Side-chain replacements in a nanobody modelled against a SecDF P1 head subdomain

An aspartate in a target loop, met by two arginines of the binder, was the most distinctive residue of this site. Beside it, strands offered a nonpolar patch edged by acidic side chains. The target was a SecDF P1 head subdomain domain-containing protein from Rhodothermales, possibly one domain of it, and the binder was a 124-residue nanobody. All structures, and every gain, loss or tie described here, were computed estimates rather than measurements.

Target sequence: MPDPAPPPSPDVAPPTDVVLAGEGLVVTVGTESLRLGADAVRAVERIEDAYMGPTLAVVLTDAAAERFAEMTGANVGKQVVVTLDGGVLIALTVQGRITDGQLPVPVGPGGPEDLERRVREAVVAR

Starting nanobody: QVQLVESGGGLVQPGGSLRLSCAASGFTTFRPNMAWFRQAPGKEREGVSWLFSFTGSITYVDSVKDRFTISRHNANNTVYLQMNMLKPEDTAIYYCAAGKGLNTAESEPAFDYWGQGTQVTVSS

Modelled complex:
């Protein structure tokens, strides 16, 4: 019995969050991701870090902070990776469960132009 | 304006316990890195314990490991240092310090805000 036309190549490696990780501001720890938009972020504050330069401290809602604590608690020794539209902004090694409900997002200098504006737009996106 | 106010110091016999508190005000949007430092009479100030808010790192100087525990209440920027099995060499003024940076540097320049200190005396 002749088979139907072969299916498309199955070389789609399933990155677990390709579509979500490629859009907006996203934090990924291990295989888990959390979009850092209006439902997850309650505030940002700019800080001047001696080594990273201008940085936004992204402060999570209580619900997102609890989720992030779970993600990091399950993944000590792995990286917290923050991406904007799929481009990595920072990767930090998880040293312990992160319960403080915040994460850093470097916004310059040396990054793409308008990075801070793009991050600020992303954190209020629905 | 950022202020750090330590409390909970006092006089205690060797083997006793104390809990220091650091009340932080003026941090309105995020939780800073927090540390305890101490200065014994005639000595330079040294770091004791660190809590790094962006990485979840908690560290201690070797001389206090397994005796001291740093913690923070999630609802505010109140930080505690539980000190157990106190020894005469723990006698010092204890200072709370806070920093806004992302790095995990443990030295004094990494900390922008300091309290006035609280005295801990472990007497014979």
């Amino acid at each position: 019995m002749p088979d139907p036309a072969p299916p498309p190549s199955p070389d789609v490696a399933p990155p677990t969050d390709v579509v979500l990780a490629g859009e907006g501001l996203v934090v990924t720890v291990g295989t888990e991701s959390l979009r850092l938009g209006a439902d997850a972020v309650r505030a940002v504050e700019r800080i001047e870090d001696a080594y990273m330069g201008p940085t936004l401290a992204v402060v999570l809602t209580d619900a997102a902070a609890e989720r992030f604590a779970e993600m990091t608690g399950a993944n000590v020794g792995k990286q917290v990776v923050v991406t904007l539209d799929g481009g990595v902004l920072i990767a930090l090694t998880v040293q312990g469960r992160i319960t403080d409900g915040q994460l850093p997002v470097p916004v310059g200098p040396g990054g793409p132009e308008d990075l801070e504006r793009r991050v600020r737009e992303a954190v209020v996106a629905r | 304006q950022v202020q750090l106010v330590e409390s909970g110091g006092g006089l205690v016999q060797p083997g006793g316990s104390l809990r220091l508190s650091c009340a932080a005000s003026g941090f309105t949007t995020f939780r800073p890195n927090m540390a305890w430092f101490r200065q014994a009479p005639g000595k330079e100030r040294e770091g004791v314990s660190w809590l790094f808010s962006f990485t979840g790192s908690i560290t201690y100087v070797d001389s206090v490991k397994d005796r001291f525990t740093i913690s923070r209440h999630n609802a505010n920027n109140t930080v505690y240092l539980q000190m157990n099995m106190l020894k005469p060499e723990d006698t010092a003024i204890y200072y709370c310090a806070a920093g806004k940076g992302l790095n995990t540097a443990e030295s004094e320049p990494a900390f922008d805000y300091w309290g006035q200190g609280t005295q801990v005396t472990v007497s014979s």

Numbering ran sequentially along each chain, not by an antibody scheme, and residues belong to the binder unless assigned to the target. At the start, R31 in CDR1 and R72 in the framework met that aspartate, target D100. F30 and F54 covered the patch around target I47 and A57, while T55 made backbone-to-backbone hydrogen bonds with target Q95 and G96. Each design was made from, and compared with, the best so far, called the working design.

Design 1 carried F30Y in CDR1, where the phenylalanine lay against target E45, I47, A57 and Q102. Predicted affinity was higher, and this became the working design. Tyrosine kept the same partners, so the contacts did not explain the gain, although a ring with a hydroxyl may suit a patch with polar edges.

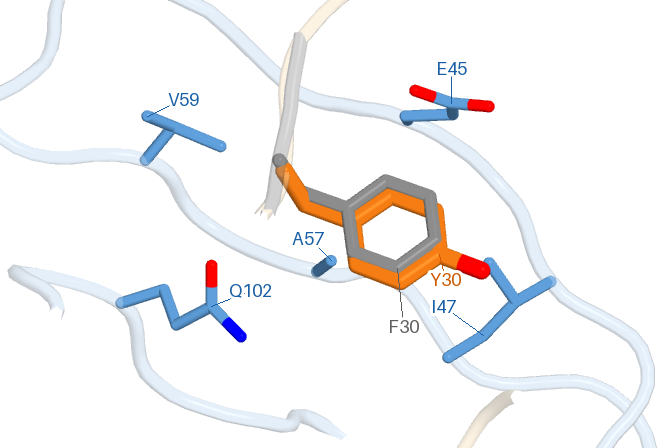
F30Y beside target E45, I47, A57 and Q102, with the old side chain gray, the new one orange and target residues blue. Only one of the repeated predictions is pictured each time, with dashes for its possible hydrogen bonds; a bond that most other predictions lack is treated as absent in the text.

Design 2 combined G56H+S57Q+G101Y. In CDR2, G56 grazed target residues Q95 to I98 and S57 rested on target Q95; in CDR3, G101 skirted target I47 and D49. The design came out far behind in the prediction, with no reliable binding pose. Enlarging three small residues may have crowded the interface, but no single replacement could be blamed.

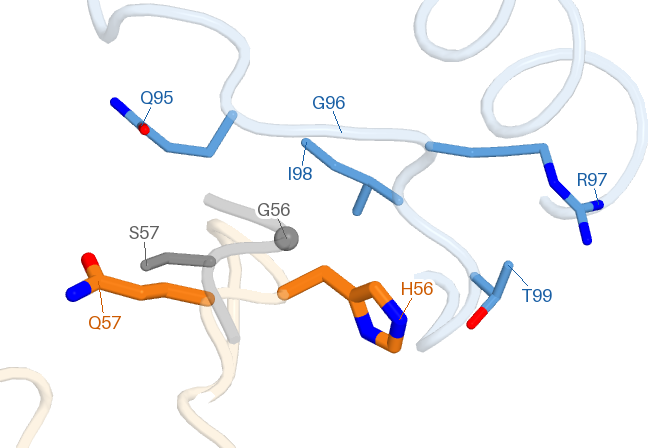
G56H and S57Q beside target residues Q95 to T99.

S57G, in design 3, removed the serine side chain that rested on target Q95. It came out ahead in the prediction and was carried forward. Glycine only brushed target Q95 and G96, but T55 gained a hydrogen bond to target Q95, and R31 exchanged its hydrogen bond to the backbone of target D100 for a salt bridge with that residue. A more flexible CDR2 may have let these neighbors settle.

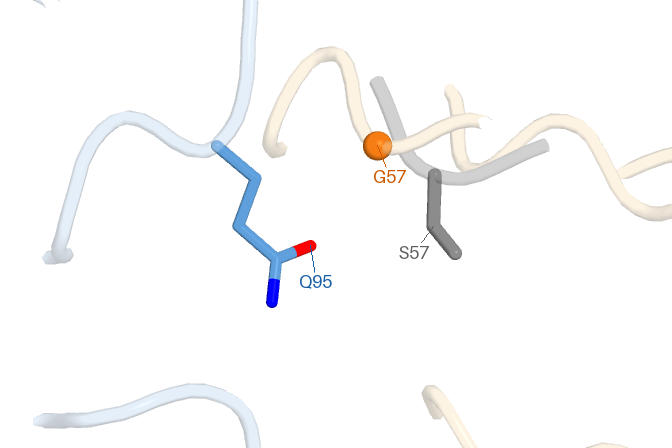
S57G beside target Q95.

Design 4 introduced Y30E, replacing the ring that covered target E45, I47, A57 and Q102. Predicted affinity was much lower, and no dependable pose emerged. Glutamate probably cost nonpolar packing while bringing a negative charge close to target E45.

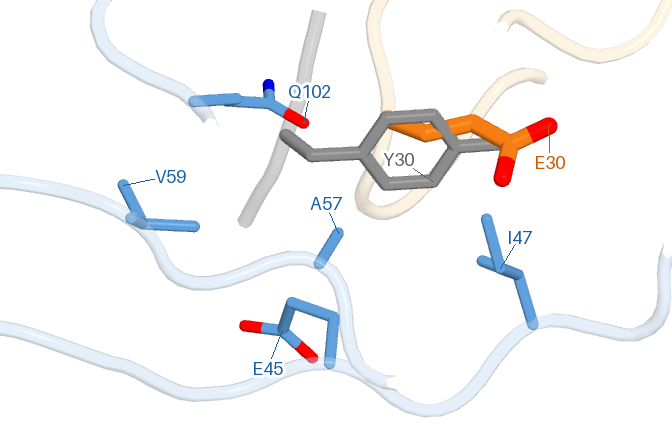
Y30E with target E45, I47, A57, V59 and Q102.

In design 5, G56N added a side chain where glycine had lightly touched target Q95 to I98. The prediction put it far behind. Asparagine packed on target I98 and hydrogen-bonded to target T99 and the backbone of target R97. However, Y30 lost target Q102, S53 lost its packing on target D100, and R31 gave up its salt bridge and approached the like-charged target R42. The new contacts apparently came at the cost of the surrounding fit.

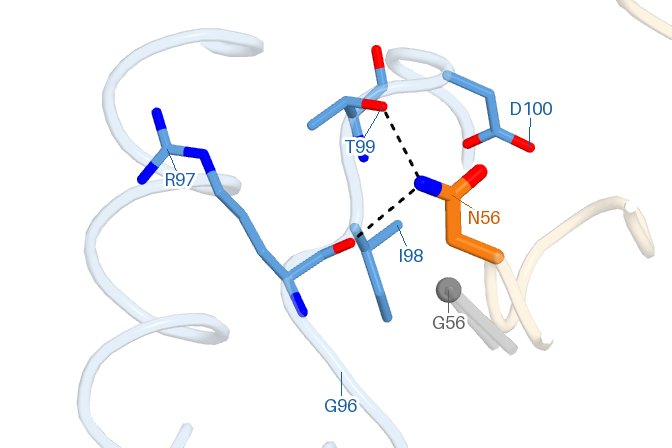
G56N beside target residues G96 to D100.

Design 6 changed CDR2 with F54L+G56A+G57N. F54 had packed against target I47, A57, Q102, L103 and P104, while both glycines lay lightly along the target loop at Q95 and G96. Predicted affinity was far lower, with no trustworthy pose. Losing the ring, the glycines' freedom, or both could have been responsible.

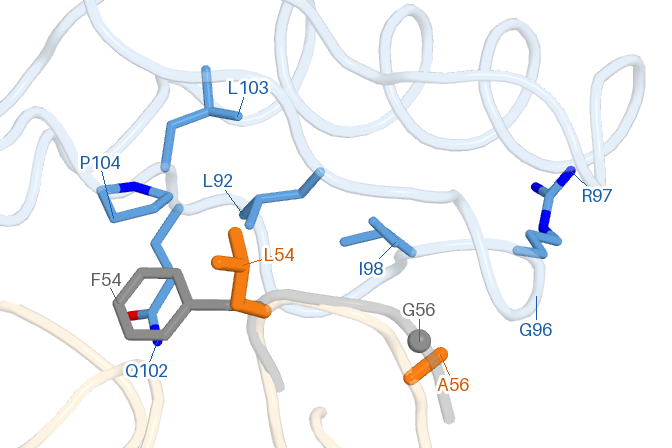
F54L and G56A with target L92, G96 to I98 and Q102 to P104.

Design 7 brought together T28N+Y30R+F54M. T28 had scarcely reached target E45, whereas Y30 and F54 shared the patch at target I47 and A57. It fell well behind in the prediction, and the pose shifted. N28 made no lasting contact, R30 formed a salt bridge with target E45 and touched target Q102, and M54 packed on target L92 and P104. T29 and S53 lost hydrogen bonds as well. Neither former ring position now covered target I47 or A57, a loss the salt bridge seemingly could not offset.

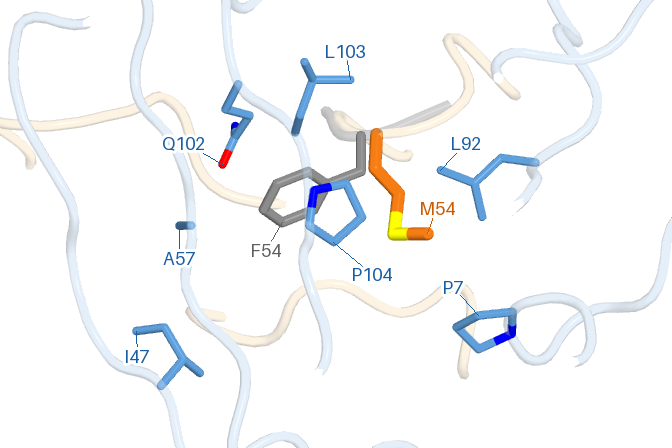
F54M with target I47, A57, L92 and Q102 to P104.

With Y30A, design 8 reduced the side chain on target E45, I47, A57 and Q102 to a methyl group. Predicted affinity was again much lower, and no pose could be assigned with confidence. Since alanine added no charge, losing the ring appeared sufficient to undermine the interface.

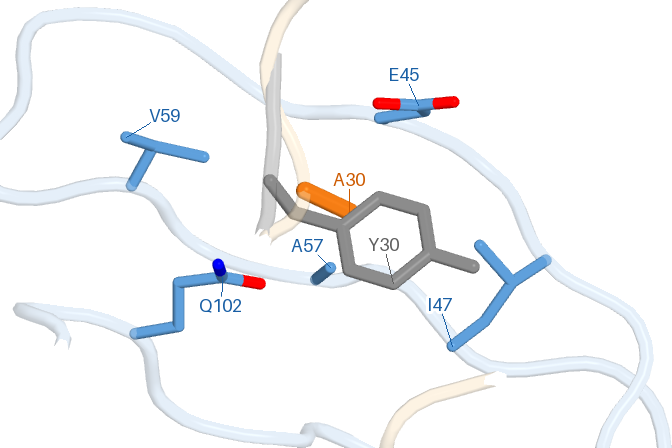
Y30A with target E45, I47, A57, V59 and Q102.

Design 9 placed G57P at the glycine that brushed target Q95 and G96. This came out far behind in the prediction. Proline still grazed target Q95, but T29 lost its hydrogen bond to target E45, and R31 lost its packing and salt bridge with target D100 and neared target R42. New backbone hydrogen bonds did not compensate. Proline's rigidity probably opposed the flexibility that glycine had supplied.

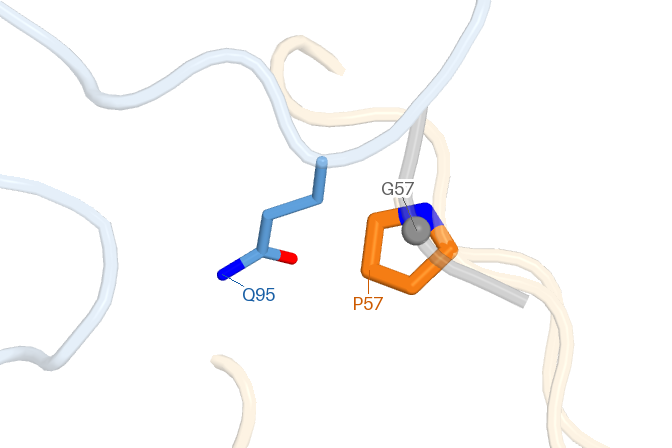
G57P beside target Q95.

N103K, in design 10, altered a CDR3 residue that only just reached target D49. Predicted affinity was lower. Despite its complementary charge, lysine found no steady partner. The pose shifted, S53 lost its contacts with target D100 and Q102, and R31 lost its salt bridge. The penalty seemed to lie in that wider rearrangement.

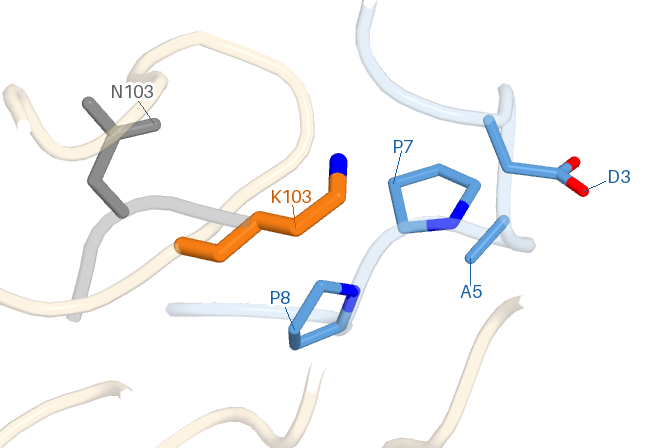
N103K with target D3, A5, P7 and P8.

Design 11 carried Y30W+L102Y+P109I. Y30 covered target E45, I47, A57 and Q102. In CDR3, L102 packed on target D49, M52 and P104 and hydrogen-bonded through its backbone to target D49, while P109 had no stable contact. The combination came out ahead in the prediction and became the working design. W30 kept the tyrosine's partners except target Q102. Y102 left target D49 and spread across target M52, T55, I90, L92 and P104. I109 stayed out of contact, and F54 lost target A57. Broader nonpolar burial was a plausible cause, though no replacement was tested alone.

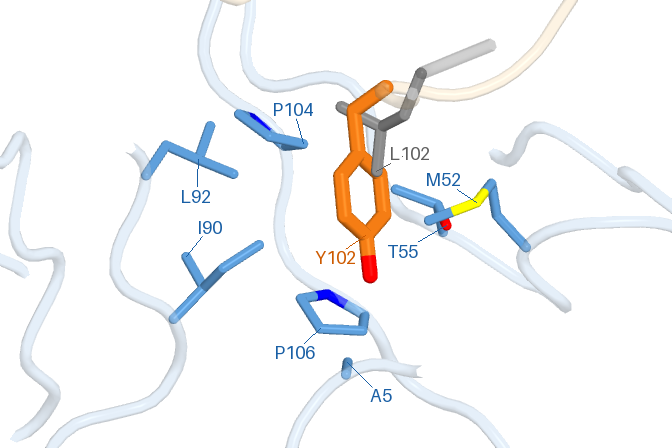
L102Y with target M52, T55, I90, L92, P104 and P106.

Design 12 made the CDR2 replacement F52T, at a ring with only marginal contact to target Q95. Predicted affinity was far lower. Threonine was just as peripheral, yet R31 lost its salt bridge and S53 its contacts with target D100 and Q102, while new hydrogen bonds formed elsewhere. F52 may have supported the binding loops from within the nanobody.

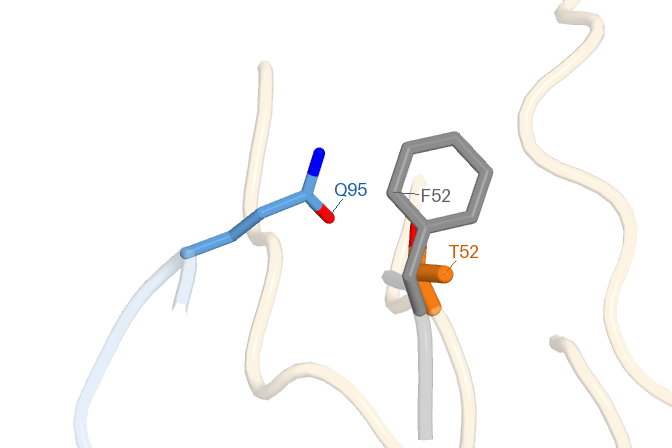
F52T beside target Q95.

G56D, in design 13, put an acid in place of the glycine alongside target Q95 to I98. The prediction left it far behind, without a credible pose. Repulsion from target D100 was possible, but neutral asparagine had also fared poorly, so limited room or a need for glycine's backbone angles better explained both.

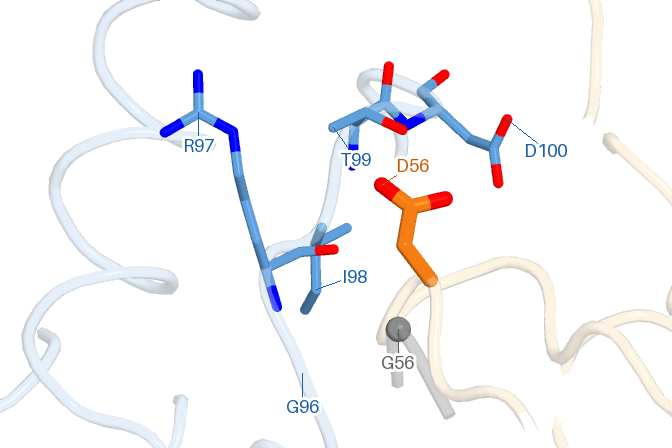
G56D laid onto the earlier design's pose, beside target residues G96 to D100.

Design 14 introduced G101L where glycine skimmed target I47, D49 and M52. It came out behind in the prediction. Leucine packed on target I47 and T55, but F54 lost the former and Y102 the latter, and S53 no longer packed on target D100. The added side chain appeared to compete with its neighbors for surface they already covered.

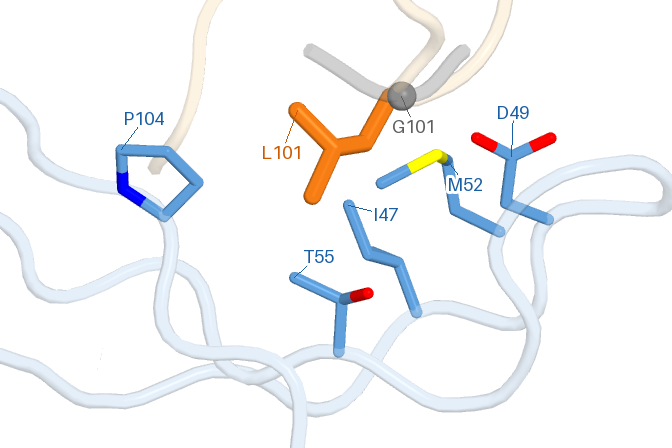
G101L with target I47, D49, M52, T55 and P104.

Design 15 carried R31K. The arginine had packed on target D100, formed a salt bridge with it, and hydrogen-bonded through its backbone to target Q102. Predicted affinity was essentially unchanged, and the working design was retained. Lysine kept the packing and backbone bond without the salt bridge. That bridge therefore seemed dispensable, and its loss in earlier designs may have been a symptom of a disturbed fit.

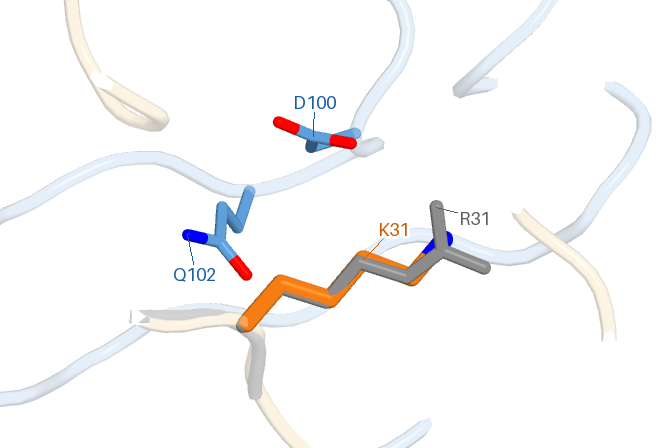
R31K with target D100 and Q102.

Design 16 combined S53D+F54H+T104P. S53 had packed on target D100 and hydrogen-bonded to target Q102, F54 lay on target I47 and Q102 to P104, and T104 in CDR3 grazed target Q95. Predicted affinity was much lower, and the pose was unresolved. The added charge, more polar ring and stiffer CDR3 were all possible causes.

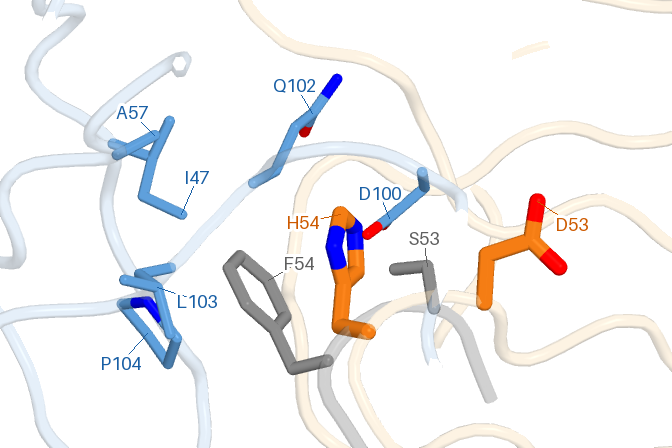
F54H and S53D with target I47, A57, D100 and Q102 to P104.

Design 17 made S53D alone, at the serine contacting target D100 and Q102. It too came out far behind in the prediction, with no reliable pose. An acid pressed against target D100 would probably be repelled. This replacement could by itself account for design 16, leaving the effects of F54H and T104P unknown.

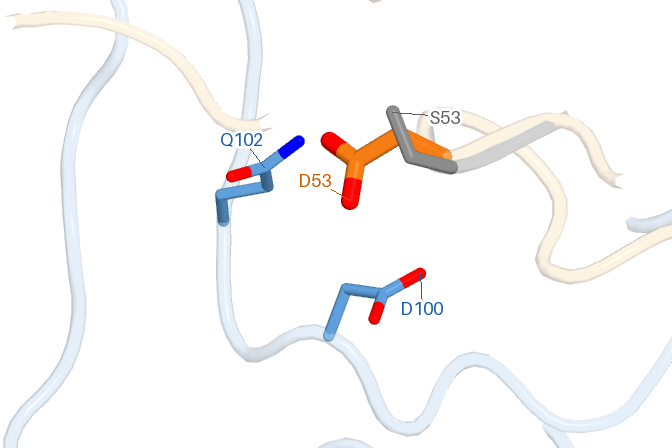
S53D laid onto the earlier design's pose, with target D100 and Q102.

Design 11 was the best overall, differing from the start by F30W+S57G+L102Y+P109I. Its predicted affinity was far higher than that of the starting nanobody, and its interface was modelled with confidence.

Final sequence: QVQLVESGGGLVQPGGSLRLSCAASGFTTWRPNMAWFRQAPGKEREGVSWLFSFTGGITYVDSVKDRFTISRHNANNTVYLQMNMLKPEDTAIYYCAAGKGYNTAESEIAFDYWGQGTQVTVSS

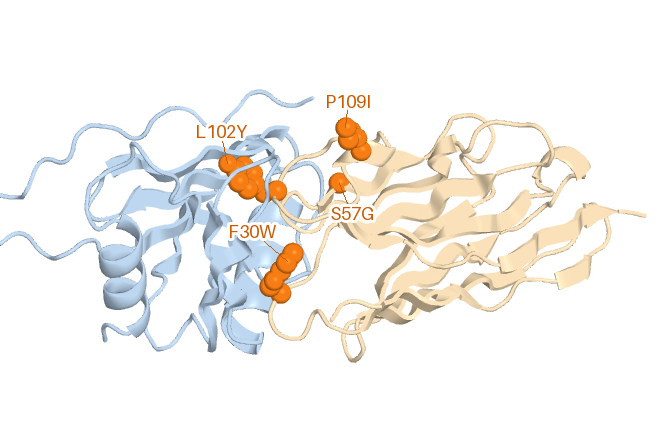
The whole final complex, with the target pale blue, the binder pale orange and side chains that differ from the start as orange spheres.

Taken together, the predictions favored an aromatic residue at binder position 30, over target I47 and A57. The best design extended this cover with F54 on target I47, L103 and P104 and Y102 toward target M52, I90 and L92, although neither position was varied alone. Around target D100 and Q102, the predictions favored a small, neutral hydrogen-bonding serine at binder position 53 and accepted arginine or lysine at 31, with R72 supplying a salt bridge. They also favored glycines at 56 and 57, next to the backbone bonds of T55, along with glycine at 101, asparagine at 103 and the supporting ring of F52. They disfavored acids facing target E45 or D100, a small residue at binder position 30, proline at 57, and added bulk that gained contacts by displacing its neighbors.